Researcher: A phenylalanine, flanked by a tyrosine and an arginine, stands out at this site on the alpha-glycerophosphate oxidase C-terminal domain-containing protein from a Deltaproteobacteria bacterium.

The target sequence is: MSDQRLLSPLVPGRPEILAIVDWAVHRELAQTVCDVMVRRTQLYFRDTNQGLDATEAVADRMAELLGWDEDRRNEEVLRYQDEVALSRRWRDEL

The starting minibinder, 63 residues long, is: PSKLEILIEHHKEMLGYVIDFYREVRANAELYSEQELKDFDEESEEIMERETNIILLLIKKLQ

How do they meet?

Modeller: Binder helix 1 lies against target residues including V38, F45, L86 and R89, while helix 2 covers the target's F45, R46 and W90. All structures and effects on binding here are computed, with no experimental confirmation.

Researcher: Taking that design as the parent, what does E42→K in helix 2 do?

Modeller: It is predicted to be tolerated, leaving binding about the same. Neither side chain holds a steady contact with the target, which may be why reversing the charge matters little. The parent stays.

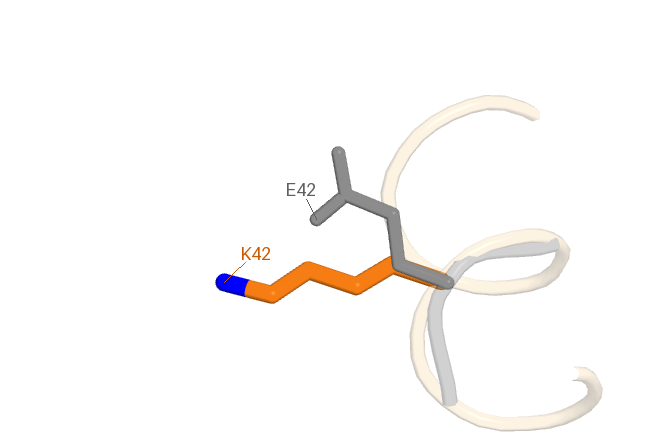
E42→K, with no target residue near enough to draw; close-ups show old side chains in gray, new ones in orange and target residues in blue. Only one of the repeated predictions is pictured each time, with dashes for its possible hydrogen bonds; the text counts only contacts that most of the models share.

Researcher: What about H11→I + E43→W + I54→P?

Modeller: This mutant is predicted to bind far more weakly. It has no reliable placement, whereas the parent's H11 rests on target S87, its E43 forms a salt bridge with target R46, and its I54 meets target W90. Proline may disrupt helix 2, but its effect is not isolated.

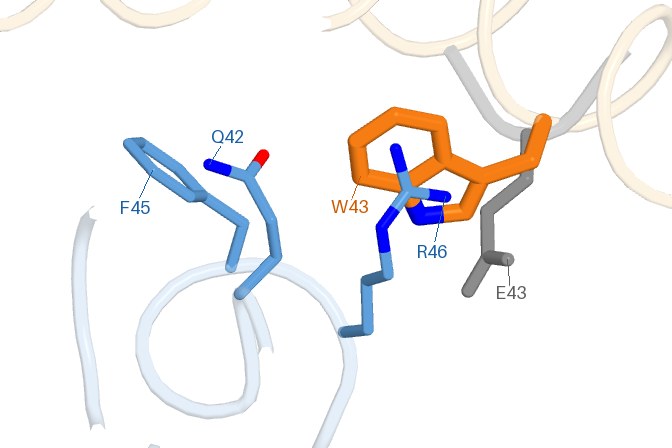
E43→W, overlaid on the parent's pose, with target Q42, F45 and R46.

Researcher: And S44→H, in helix 2?

Modeller: That is predicted to diminish binding. Serine hydrogen-bonds to target R46, while histidine finds no steady partner. Its rigid ring may be poorly oriented for bonding here.

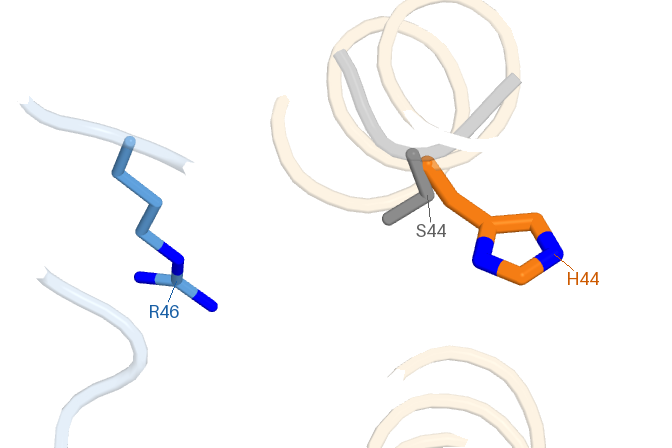
S44→H beside target R46.

Researcher: How does L7→F fare in helix 1?

Modeller: It is predicted to be severely damaging. Leucine nestles against target L86 and R89, and with phenylalanine the binding mode becomes uncertain. The larger ring may not fit.

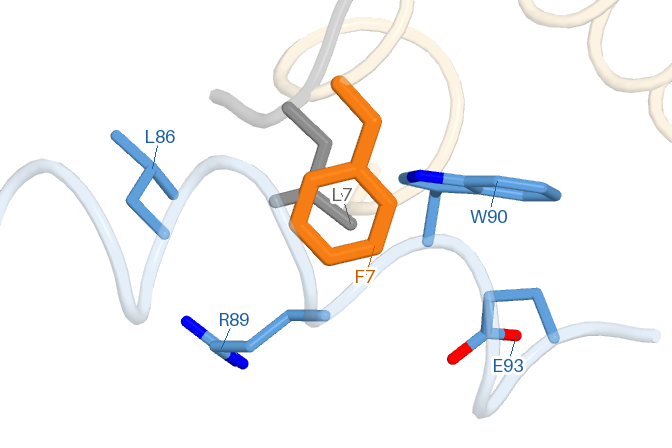
L7→F among target L86, R89, W90 and E93.

Researcher: What comes of F21→H + F40→Q + E43→Y?

Modeller: Weaker binding is predicted. Binder H21 adds a hydrogen bond to target Q42, and binder Q40 bonds to target R46 where phenylalanine packed. Binder Y43 trades the R46 salt bridge for bonds to the target backbone at F45 and R46. However, binder S44 and R50 lose their hydrogen bonds, so the losses may outweigh the gains.

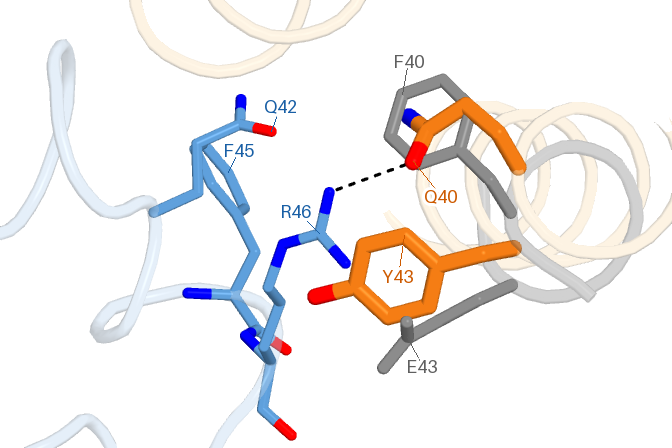
E43→Y + F40→Q with target Q42, F45 and R46.

Researcher: And R50→W, in helix 2?

Modeller: The mutant is predicted to bind more weakly. Arginine hydrogen-bonds to the backbone of target F45, whereas tryptophan only grazes target E28, R39 and R40. Losing that bond probably contributes, and binder L7 also leaves target L86.

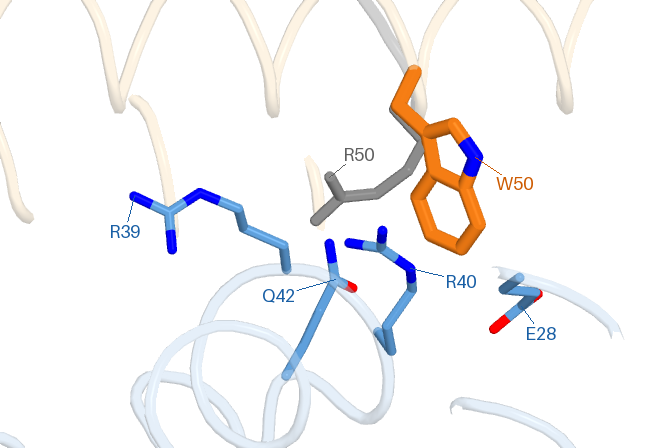
R50→W near target E28, R39, R40 and Q42, with the parent overlaid on the new pose.

Researcher: What does S44→Q do?

Modeller: It is predicted to boost binding greatly. The position's hydrogen bond moves from target R46 to target Q42, plausibly because glutamine has reach that serine lacks and flexibility that histidine lacks. Binder H11 gains a bond to the backbone of target S87 and binder E51 meets target F45, although binder F40 and I47 stop packing against R46. This mutant becomes the parent.

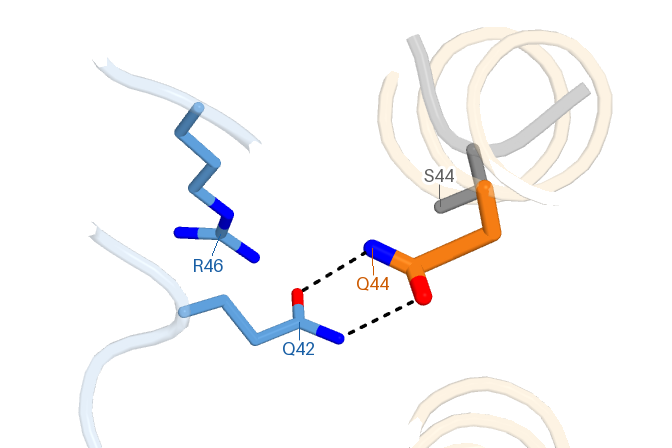
S44→Q with target Q42 and R46.

Researcher: How about L7→N + Y17→W, both in helix 1?

Modeller: Together they are predicted to be very damaging. The parent's L7 lies against target L86 and R89, and its Y17 against target V38 and R39. The mutant cannot be placed with confidence, and either change could be responsible.

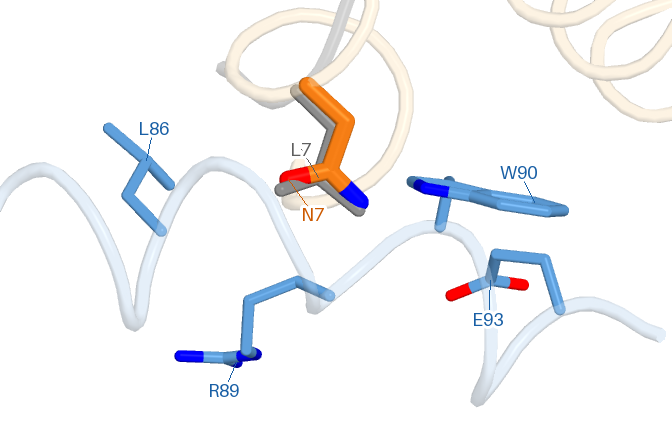
L7→N near target L86, R89, W90 and E93.

Researcher: And L4→N + I47→L, one in each helix?

Modeller: Binding is predicted to diminish sharply. Yet binder position 4 still touches target E93, and position 47 still touches target F45. The contacts do not explain the drop.

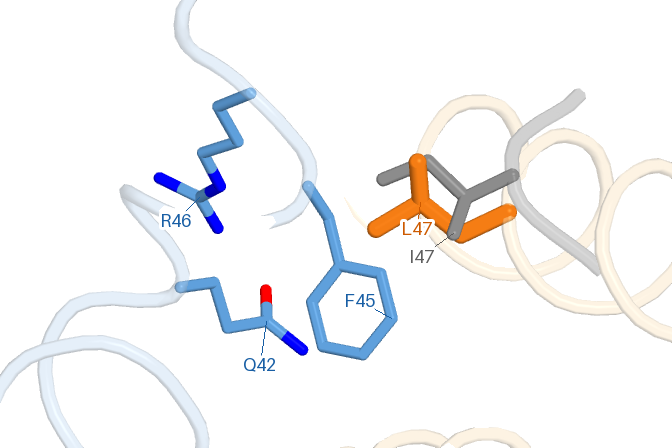
I47→L beside target Q42, F45 and R46.

Researcher: What happens with L7→H?

Modeller: It is predicted to be damaging. Histidine keeps target R89 but exchanges L86 for W90 and E93. Binder H10 and H11 lose their hydrogen bonds and binder M14 leaves target V38, suggesting that helix 1 sits differently.

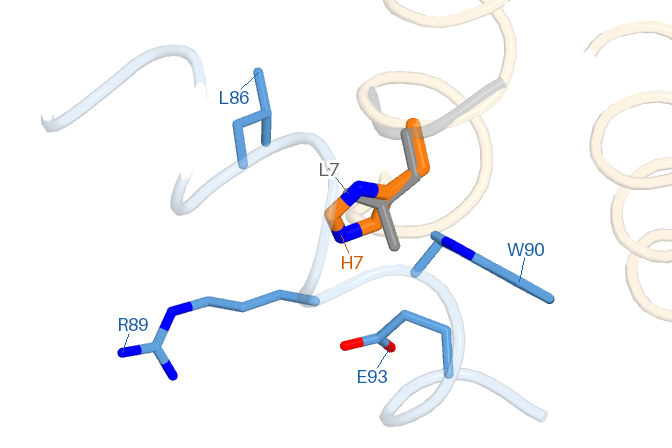
L7→H with target L86, R89, W90 and E93.

Researcher: What of M14→I + F21→N, in helix 1?

Modeller: Much weaker binding is predicted, with no dependable pose. The parent's M14 fits among target V38, Y44 and F45, and its F21 covers target Q42. Branched isoleucine and small, polar asparagine may each fit poorly, but their effects cannot be separated.

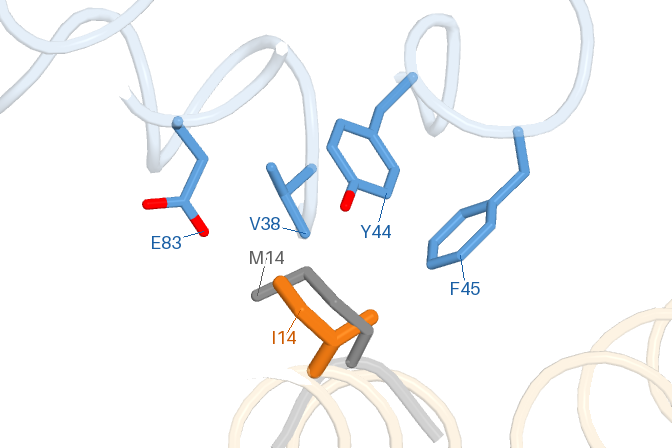
M14→I among target V38, Y44, F45 and E83.

Researcher: And F21→L?

Modeller: This change is predicted to diminish binding. Leucine still contacts target Q42, so the cause is unclear, though a flat ring may cover that amide better.

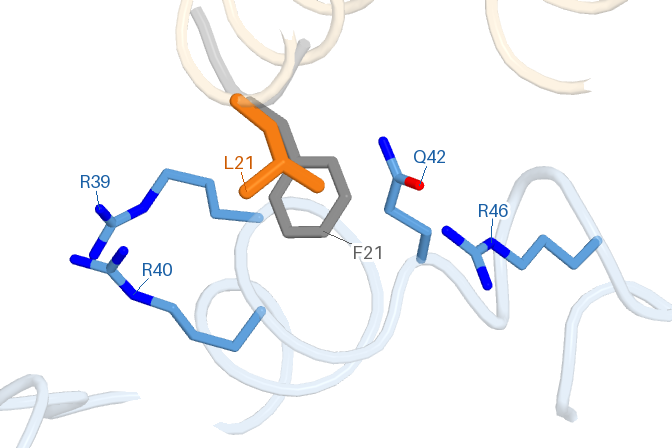
F21→L near target R39, R40, Q42 and R46.

Researcher: How does H10→Q fare in helix 1?

Modeller: It is predicted to be highly damaging. Histidine hydrogen-bonds to target Y44 while lying against E83, L86 and S87, and the mutant has no convincing bound arrangement. Glutamine can also hydrogen-bond, so the ring's shape probably matters too.

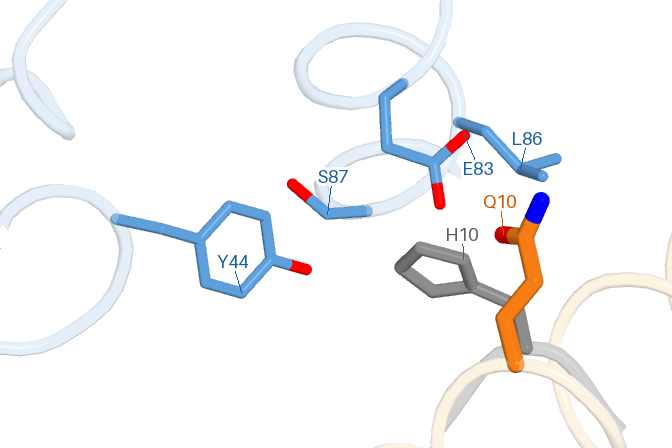
H10→Q, overlaid on the parent's pose, with target Y44, E83, L86 and S87.

Researcher: What about L7→I + Y17→L?

Modeller: This mutant is predicted to bind far more weakly, and its position is unresolved. Isoleucine branches nearer the backbone, which could disturb the fit at target L86 and R89, while leucine lacks the ring that covers target V38 and R39. Neither can be singled out.

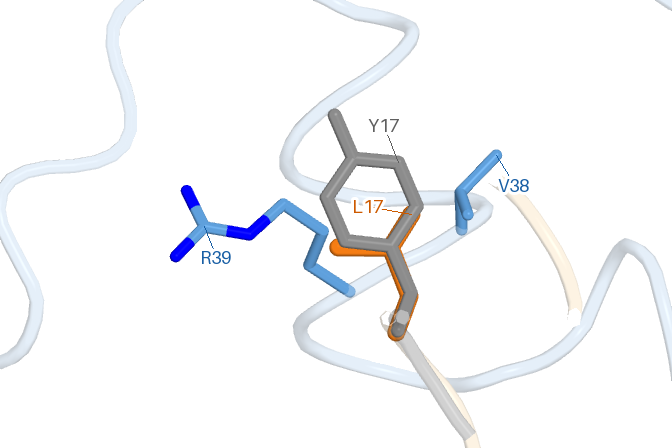
Y17→L, overlaid on the parent's pose, with target V38 and R39.

Researcher: And L7→D + E13→R, both in helix 1?

Modeller: The pair is predicted to be advantageous. Aspartate gives up target L86 but forms a salt bridge with R89. Binder position 13, previously without a steady partner, now pairs with target E83. Matching charges probably helps, though neither change is isolated. Both pass into the new parent.

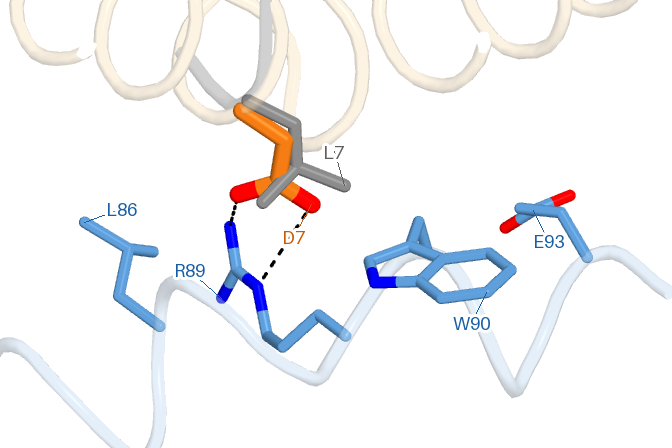
L7→D with target L86, R89, W90 and E93.

Researcher: What do F40→E + E42→K + E49→K do in helix 2?

Modeller: The mutant is predicted to bind more tightly. Where phenylalanine only brushes target R46, binder E40 forms a salt bridge, while binder E43 loses its own. The lysines make no steady target contact, and E42→K alone is neutral in the starting design. That hints at E40, without excluding a role for overall charge. This mutant becomes the parent.

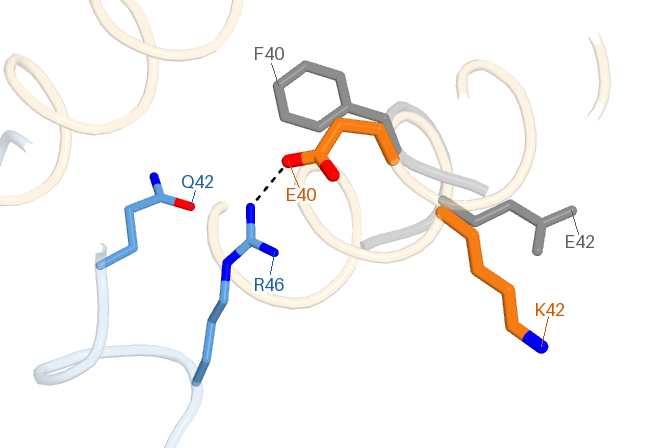
F40→E + E42→K with target Q42 and R46.

Researcher: How about H10→W?

Modeller: It is predicted to diminish binding. Tryptophan lies against target E83, L86 and S87 but lacks the hydrogen bonds that histidine now makes to Y44 and E83. The binder also loses its R13 salt bridge, its H11 hydrogen bond and M14's contact with target V38, perhaps through crowding.

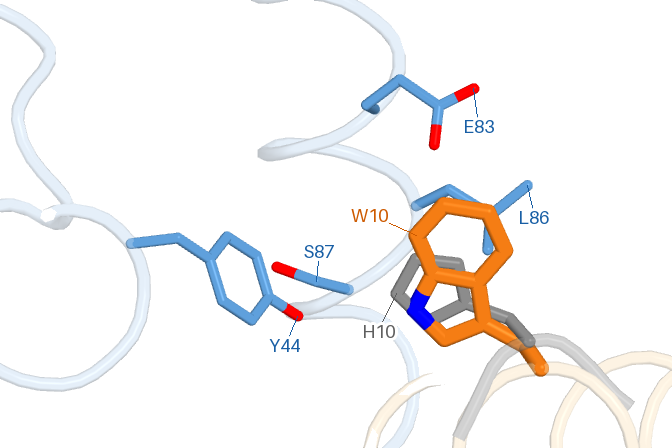
H10→W among target Y44, E83, L86 and S87.

Researcher: And E51→D, in helix 2?

Modeller: Weaker binding is predicted. Both side chains touch target F45, so the contacts leave this unexplained, although aspartate has a shorter stem to lay against the ring.

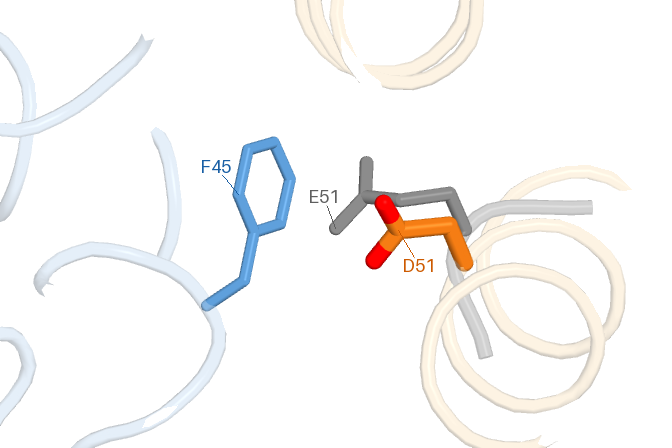
E51→D beside target F45.

Researcher: What comes of L4→K + L58→T?

Modeller: They are predicted to be damaging. Lysine turns a packing contact with target E93 into a salt bridge, but threonine in helix 2 scarcely reaches target W90, which leucine covers. The lost nonpolar contact may outweigh the new charge pair.

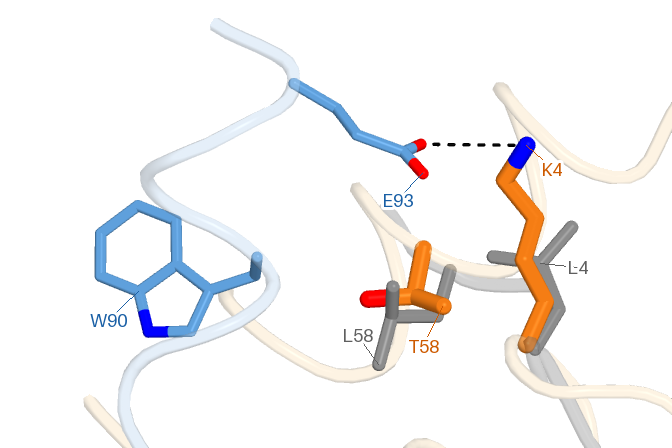
L58→T + L4→K with target W90 and E93.

Researcher: Which design is best overall?

Modeller: The current parent, carrying L7→D + E13→R + F40→E + E42→K + S44→Q + E49→K. It is predicted to bind far more tightly than the start, with a confidently modelled interface.

Its sequence is: PSKLEIDIEHHKRMLGYVIDFYREVRANAELYSEQELKDEDKEQEEIMKRETNIILLLIKKLQ

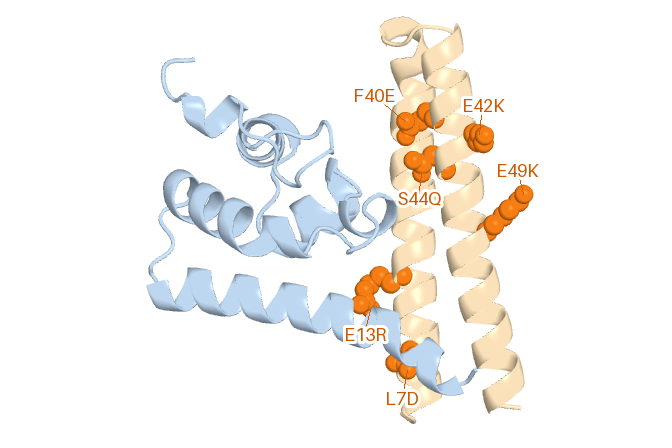
The final complex, with the target pale blue, the binder pale orange and side chains that differ from the start as orange spheres.

Researcher: So what does this target want from a binder?

Modeller: The predictions favor nonpolar cover for its aromatic residues: binder M14, V18 and I47 around target F45, and binder I54 and L58 over target W90. They favor a compact, hydrogen-bonding histidine at binder position 10 and a glutamine at 44 that reaches target Q42, along with keeping binder F21, R50 and E51. The preferred combinations also match charges, with binder D7, R13 and E40 facing target R89, E83 and R46 respectively.

They disfavor rings at binder positions 7 and 44, tryptophan at 10 or 50, and probably proline within a helix. Even conservative changes that keep the same contacts can diminish predicted binding.